Designing a minibinder for a PIN domain nuclease

A tryptophan sits among the hydrophobic side chains of a helical site on this target, the PIN domain nuclease of a Longimicrobium toxin-antitoxin system. The binder has 63 residues and meets the site with two helices and the loop between them. Every structure and outcome here is computed, so the verdicts reflect predictions and no laboratory measurement.

Target sequence: MNRVLLDTHTFLWLTLEDGRLSSAARAMIDAEDTRALVSIVSLWEIGIKSGIGKLDLPDDFDSFVAAELRKRAIAILDLELAHVYRVHALPLHHRDPFDRMLVAQSLAEGIPVVGRDRELDAYGVDRRW

Starting binder: MIRLEDLANESVEELPEPLKELFYDFRDYFMSDGDDEYDYDEDEKEIIMSNFLEFFNYVARRQ

Predicted complex (target, then binder):
């Protein structure tokens, strides 16, 4: 079983059926021997931004996420202290703490990230797109 | 509404050290308008940081 971590934009483009999700990324996520994960950090980012009206979802946050996770068999990757310790060891390439947390989780768990942002490559994460 | 500065000082001291440091990184990010994707007013920043404190307390309780 191959696990992949979706970055926040990849999760949104997948669940909102946005054309910015590449065909290669979609095929990788949909592969039968693959389990897609979304970080609890990404879900908190989405929930907060939707709650203050900065991000539009087709339904309320809880209903949207529950339905999409079930429909696509996406599992949630929880945040552990081991992940937090790793974020503090990361070089200061980015100022975005959401991205830094996802990189830390990817490196700590040894799972690739599906994401379009090439700036993550500086951390040595296995980024796929 | 609790001031963002007061919330951070009063509540965050209970977090384990690595989570406390991370909380301050998020605070500095939003206080400096680091999220270029969206503009946030002061009330929105306070809501955001209150939600992140709750999130970090959740993470701490699960440890």
């Amino acid at each position: 079983m191959n696990r992949v971590l979706l970055d926040t934009h990849t999760f949104l483009w997948l669940t909102l059926e946005d054309g910015r999700l590449s065909s290669a990324a979609r095929a990788m996520i949909d592969a039968e021997d693959t389990r897609a994960l979304v970080s609890i950090v990404s879900l908190w980012e989405i929930g907060i931004k939707s709650g203050i009206g900065k991000l539009d979802l087709p339904d309320d946050f809880d209903s949207f996420v529950a339905a999409e996770l079930r429909k696509r068999a996406i599992a949630i990757l929880d945040l552990e202290l081991a992940h937090v310790y790793r974020v503090h060891a990361l070089p200061l390439h980015h100022r975005d703490p959401f991205d830094r947390m996802l990189v830390a989780q990817s490196l700590a768990e040894g799972i690739p990230v599906v994401g379009r942002d090439r700036e993550l490559d500086a951390y040595g994460v296995d980024r796929r797109w | 509404m609790i001031r963002l500065e007061d919330l951070a000082n009063e509540s965050v001291e209970e977090l384990p050290e690595p989570l406390k440091e991370l909380f301050y990184d998020f605070r500095d990010y939003f206080m400096s308008d680091g999220d270029d994707e969206y503009d946030y007013d002061e009330d929105e920043k306070e809501i955001i940081m209150s939600n992140f404190l709750e999130f970090f307390n959740y993470v701490a309780r699960r440890q």

The tryptophan is the target's Trp44. At the start, the binder's second helix lies against it and the target's Ile48, Ile52 and Leu79. The first helix covers the target's Val84, Pro97, Phe98 and Met101, while the acidic loop faces its Lys49 and Lys54. Each round alters the template, meaning the best design so far, and is judged against it. Changes always refer to binder residues.

What does I48V, in the second helix, do to the starting design?

Result: It ranks about the same. The binder's Ile48 rests against the target's Ile48 and Ile52, while valine, one carbon shorter, reaches only Ile48. The lost contact seems to matter little, and the template stays as it is.

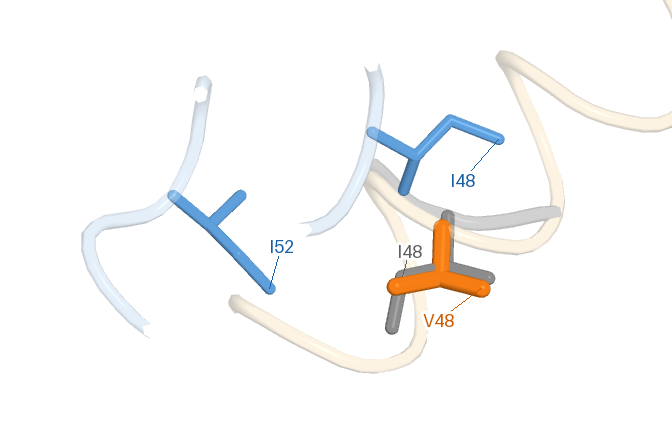
I48V beside the target's Ile48 and Ile52, with the old side chain in gray, the new one in orange and target residues in blue. Here and below, any dashes link polar atoms that lie close in one sampled model; the text goes by what most predictions agree on, which may be fewer bonds.

How does F26W fare in the first helix?

Result: The ranking hardly moves. The binder's Phe26 lies against the target's Pro97, Phe98 and Met101. Tryptophan keeps the proline and phenylalanine but gives up Met101. This nonpolar patch appears to accept a larger ring without rewarding it, so Phe26 is retained.

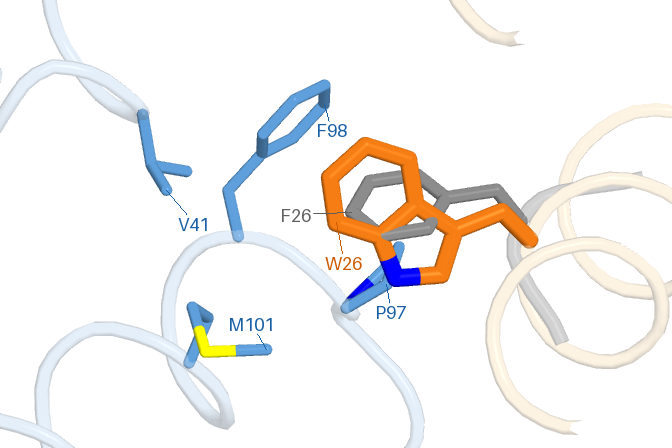
F26W with the target's Val41, Pro97, Phe98 and Met101.

What happens when D36K reverses a charge in the loop?

Result: The design ranks far higher and becomes the template. Neither aspartate nor lysine makes a lasting contact with the target here. Elsewhere, the binder's Tyr29 gains a hydrogen bond to the target's Asp96 and stops leaning on Arg95. Lysine may ease repulsion within the very acidic loop, but the contacts alone do not explain so large a gain.

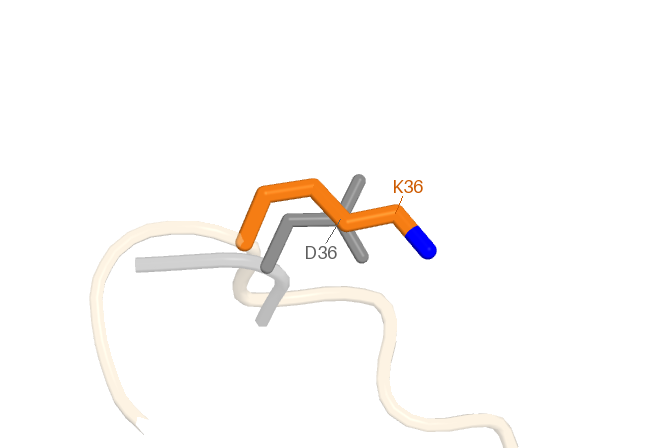
D36K, with no target residue near enough to draw.

What comes of lengthening an acidic side chain in the first helix with D25E?

Result: The modelled interaction is about as strong as before. The binder's Asp25 only grazes the target's His88 and Pro97. Glutamate reaches farther, settling against Pro97 and forming a salt bridge with the target's Arg100. That pairing may bring little because separated charges are already well served by water. The change is not kept.

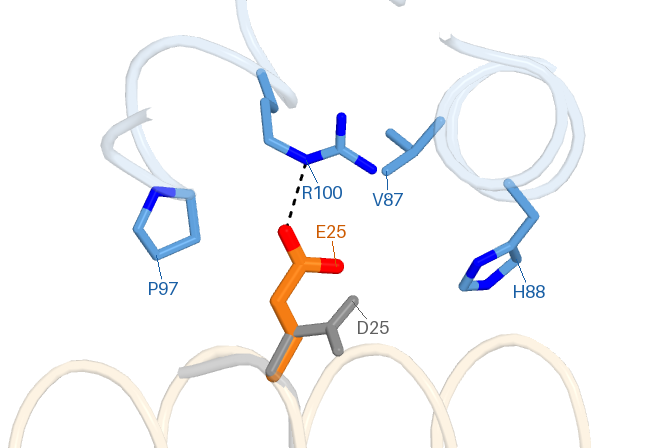
D25E among the target's Val87, His88, Pro97 and Arg100.

How do E37K in the loop, I47V in the second helix and Q63D at the C-terminus work together?

Result: The design ranks far lower, and the prediction cannot place it reliably on the target. In the template, Glu37 hydrogen-bonds to the target's His9, Ile47 touches its Ile52, and Gln63 rests on its Leu81 while bonding to that residue's backbone. Reversing a charge, trimming a hydrophobic side chain or losing the amide could each do harm, and this round cannot separate them. All three are discarded.

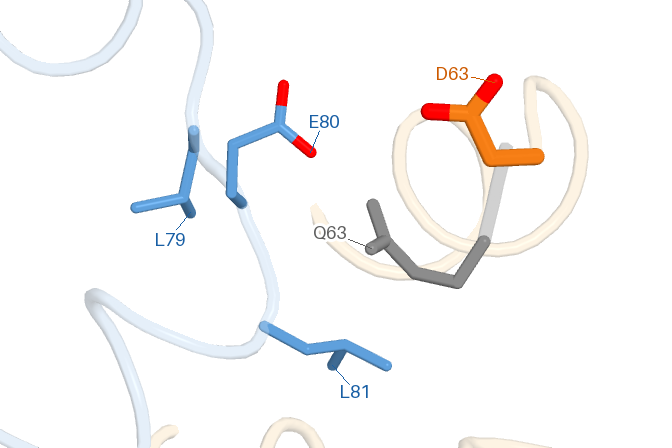
Q63D near the target's Leu79, Glu80 and Leu81.

What is the effect of removing a hydroxyl from the first helix with Y29F?

Result: The rank is essentially unchanged. The binder's Tyr29 hydrogen-bonds to the target's Asp96 and lies across Asp96, Pro97 and Phe98. Phenylalanine loses the bond but keeps the packing, which suggests that the hydroxyl contributes little and that this bond is not behind the gain from D36K. Tyr29 stays.

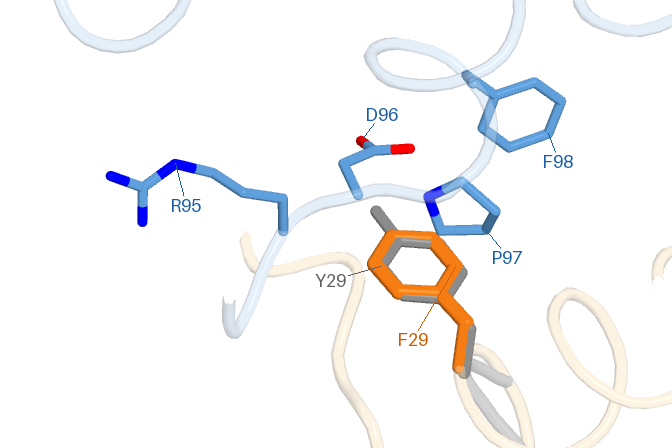
Y29F against the target's Arg95, Asp96, Pro97 and Phe98.

Where does E21Y, early in the first helix, leave the design?

Result: It comes out level with the template. The binder's Glu21 just brushes the target's His88, and tyrosine does no more. An aromatic ring can stack on histidine, but this one apparently finds no such fit, and it is not adopted.

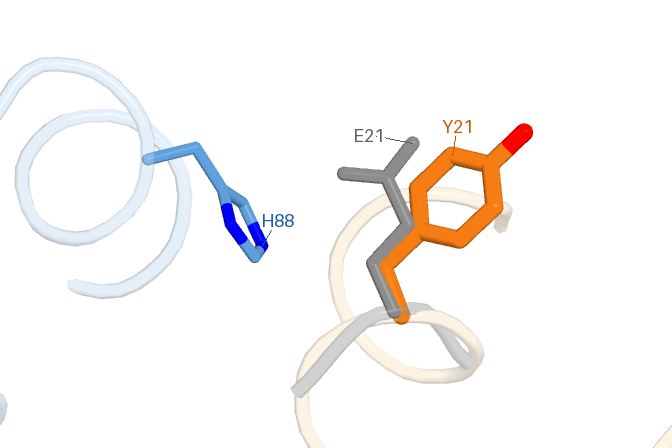
E21Y near the target's His88.

What does F26Y do in the first helix?

Result: The modelled interaction gets weaker. Tyrosine still lies on the target's Pro97 and Phe98 and adds a hydrogen bond to the backbone of Pro97. It loses Met101, and the binder's Phe52 comes away from the target's Ile48. Since tryptophan also loses Met101 without penalty, a likelier cause is that the hydroxyl sits awkwardly in this nonpolar patch. The template keeps phenylalanine.

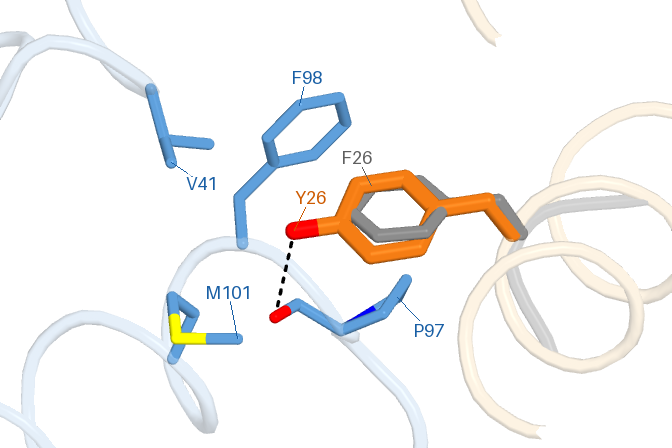
F26Y with the target's Val41, Pro97, Phe98 and Met101.

What follows from combining F30N in the first helix with E37L and D39Y in the loop?

Result: The rank falls steeply, with no dependable bound arrangement. The template's Phe30 sits against the target's Phe98, Glu37 bonds to its His9, and Asp39 has a backbone hydrogen bond with its Lys54. The changes replace an aromatic ring with a small polar group and take two negative charges out of a loop that faces lysines. No single one can be blamed, and none is kept.

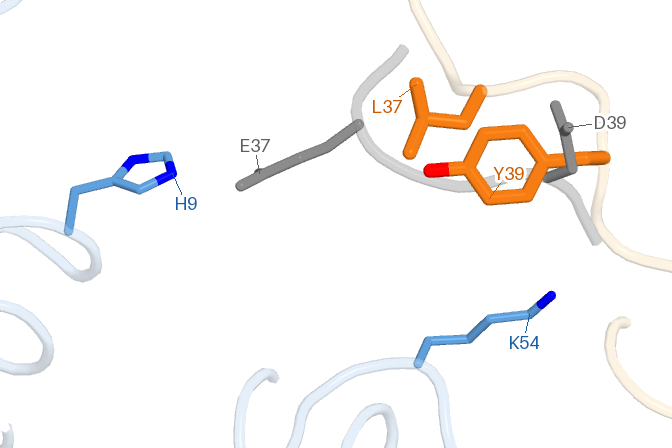
D39Y and E37L with the target's His9 and Lys54.

How does the design respond to E44Y, near the start of the second helix?

Result: It ranks far lower, and its position on the target becomes uncertain. The binder's Glu44 lies against the target's Ile52 and forms a salt bridge with its Lys54. Tyrosine is bulkier and has no charge to offer the lysine. As the only change, it points to this position as important, whether through charge, fit or both. Glu44 remains.

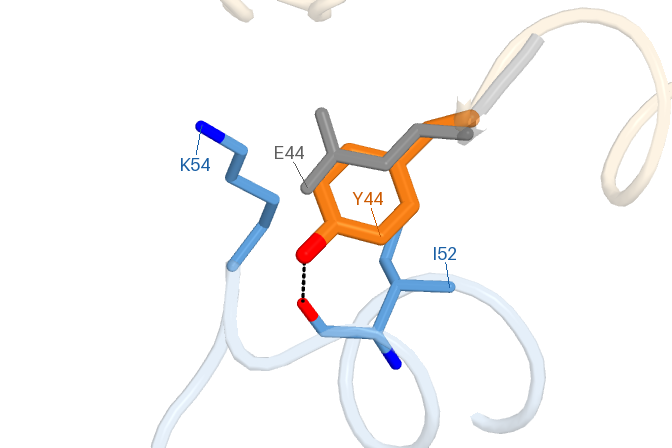
E44Y beside the target's Ile52 and Lys54.

What about N51S, midway along the second helix?

Result: The modelled interaction holds about steady. The binder's Asn51 touches the target's Ile48. Serine keeps that contact and adds hydrogen bonding to the target's Trp44, including through backbone. Such bonds often just replace ones made with water, which may be why they bring no benefit. Asn51 is retained.

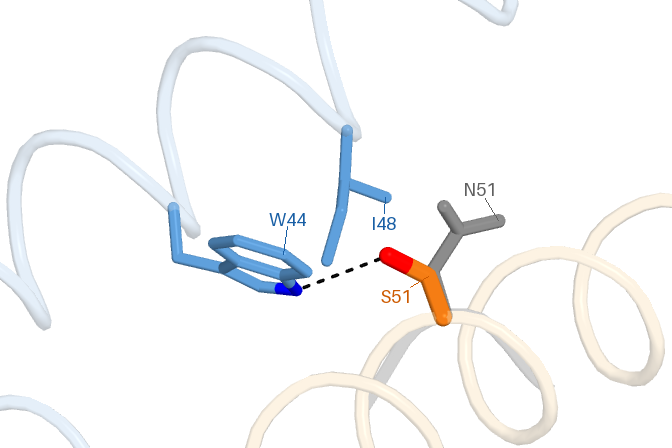
N51S with the target's Trp44 and Ile48.

What happens when F26V puts a small branched side chain in the first helix?

Result: The design ranks higher, and valine joins the template. Val26 keeps the target's Pro97 and Phe98 and lets go of Met101. Meanwhile the binder's Glu21 settles onto the target's His88, and the binder's Glu54 onto the target's Trp44. A compact nonpolar residue may let both helices seat more closely, something none of the three aromatic rings tried here appears to allow.

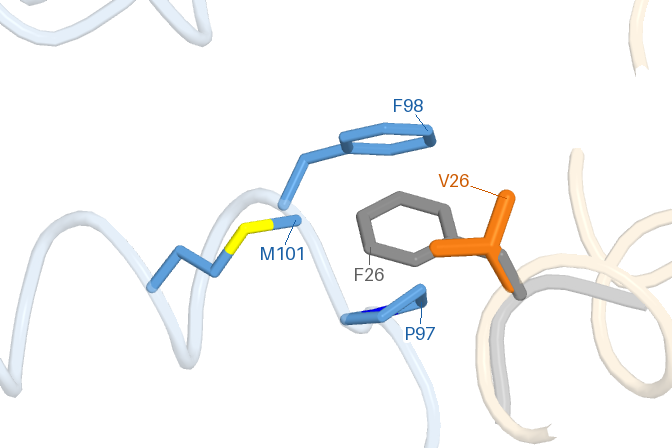
F26V against the target's Pro97, Phe98 and Met101.

How does the new template take L22W in the first helix, Y40Q in the loop and V59M in the second helix?

Result: It drops far down the ranking, and no trustworthy complex emerges. The binder's Leu22 normally fits against the target's Val84 and Met101, Tyr40 against its Ile52 and Lys54, and Val59 against its Leu79. Tryptophan and methionine may crowd their sites, while glutamine removes a broad ring. The individual effects are unknown, and the set is dropped.

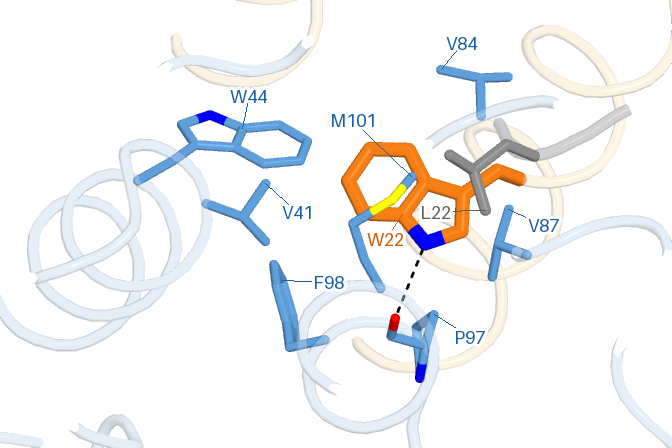
L22W among the target's Val41, Trp44, Val84, Val87, Pro97, Phe98 and Met101.

What is the outcome of M1L and Q63E at the two ends, together with F30M in the first helix?

Result: The modelled interaction weakens. Binder position 1 stays clear of the target, and Glu63 touches the target's Leu81 as glutamine does. Met30, however, loses the contact that Phe30 makes with the target's Phe98, and the binder's Asp35 ends up near the like-charged Glu45 of the target. Lost ring packing and charge repulsion are both plausible causes, though neither is isolated. The template is unchanged.

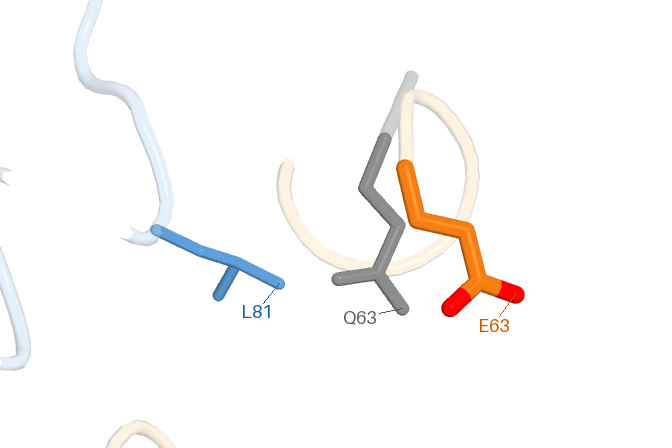
Q63E beside the target's Leu81.

What do S50A, L53A and F56L, all in the second helix, do as a group?

Result: The design ranks higher, and all three are carried forward. None of these positions holds a steady contact with the target before or after, yet their neighbors shift. The binder's Ile48 and Phe52 now lie against the target's Trp44, and Asn51 hydrogen-bonds to it. In exchange, the binder's Ile47 leaves the target's Ile52, and Phe52 leaves the target's Ile48 and Phe98. Alanine favors helices, and smaller side chains may let this helix reseat around the tryptophan, but the credit belongs to the group.

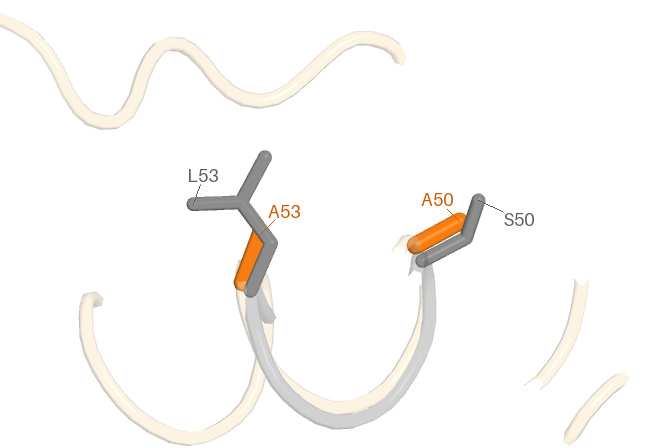
S50A and L53A, with no target residue close enough to show.

How does E37S, in the loop, compare with this template?

Result: It ranks lower. The binder's Glu37 hydrogen-bonds to the target's His9, whereas the short, neutral serine makes no lasting contact. Glutamate's reach and charge therefore seem useful, and it stays. Losing it may also have contributed to the drops in the combinations containing E37K and E37L.

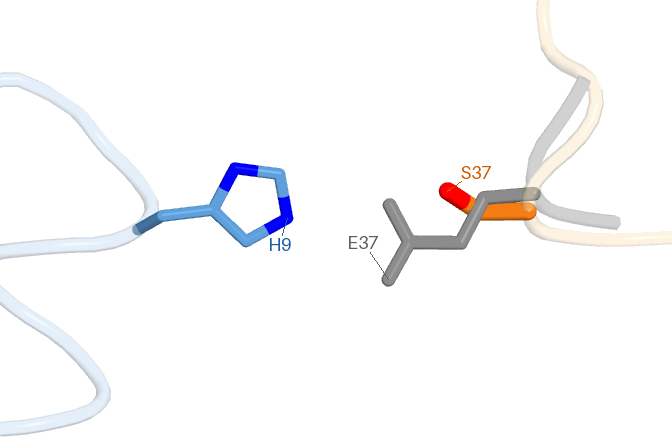
E37S near the target's His9.

What does D25E do now that both helices have been altered?

Result: Once more, the rank is about the same. Where the binder's Asp25 skims the target's His88 and Pro97, glutamate again rests on Pro97 and pairs with Arg100. The salt bridge brings no clear predicted gain in either setting, so Asp25 stays.

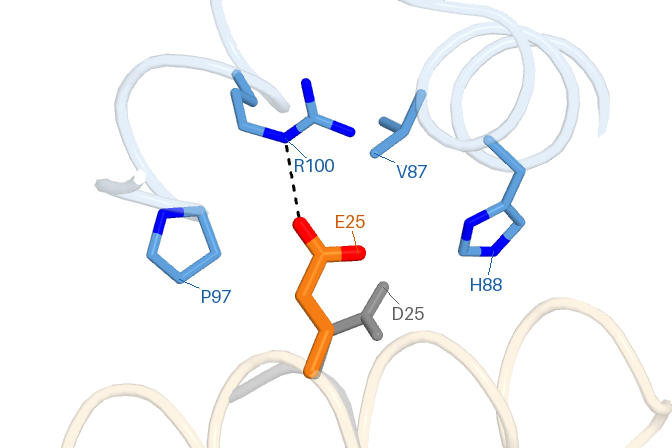
D25E with the target's Val87, His88, Pro97 and Arg100.

And how does Y29F fare on this template?

Result: The modelled interaction is neither clearly stronger nor weaker. Phenylalanine again gives up the hydrogen bond to the target's Asp96 while still covering Asp96, Pro97 and Phe98. The hydroxyl looks dispensable, though the template keeps Tyr29.

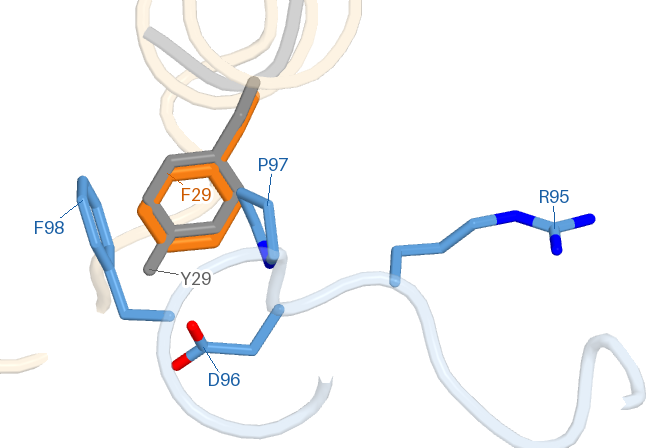
Y29F beside the target's Arg95, Asp96, Pro97 and Phe98.

The best design overall carries F26V, D36K, S50A, L53A and F56L. It ranks far higher than the starting binder, and its interface is predicted with confidence.

Final binder: MIRLEDLANESVEELPEPLKELFYDVRDYFMSDGDKEYDYDEDEKEIIMANFAEFLNYVARRQ

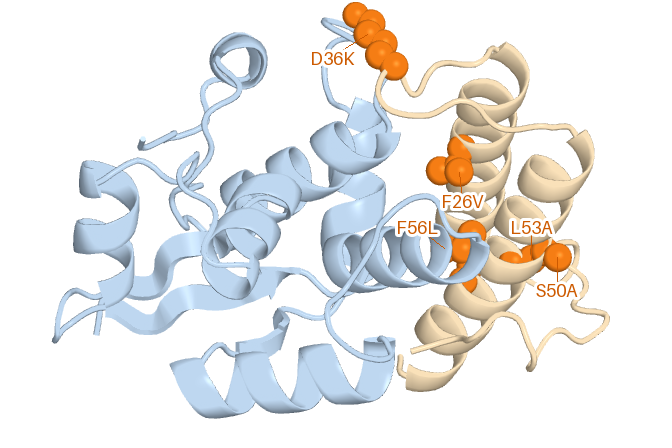
The whole final complex, with the target in pale blue, the binder in pale orange and the side chains that differ from the start as orange spheres.

For this target, the predictions favor hydrophobic packing from both helices, joined by a loop with well-placed acidic residues. In the binder's first helix, Pro18, Leu19 and Leu22 cover the surface around the target's Val84. The patch at the target's Pro97 and Phe98 suits a compact nonpolar residue at binder position 26, tyrosine or phenylalanine at 29, and probably a ring at 30. In the second helix, the binder's Ile48, Phe52 and Phe55 gather around the target's Trp44, with the polar Asn51 bonding to it. Farther along, the binder's Val59 meets the target's Leu79, and Arg62 pairs with its Asp78.

In and beside the loop, the predictions favor glutamate at binder position 37 for the target's His9 and at 44 for its Lys54. The binder's Asp35, Tyr38 and Tyr40 also meet the target's lysines, though none is tested alone. Away from direct contact, lysine is preferred to aspartate at binder position 36, as is the combination of Ala50, Ala53 and Leu56 to the original residues.

The predictions argue against tyrosine at binder positions 26 and 44, against serine at 37, and against altering several contact residues at once, which lowers the rank each time it is tried. They also give little reason to pursue an extra hydrogen bond or salt bridge for its own sake, since those added at positions 25 and 51 leave the rank about where it was.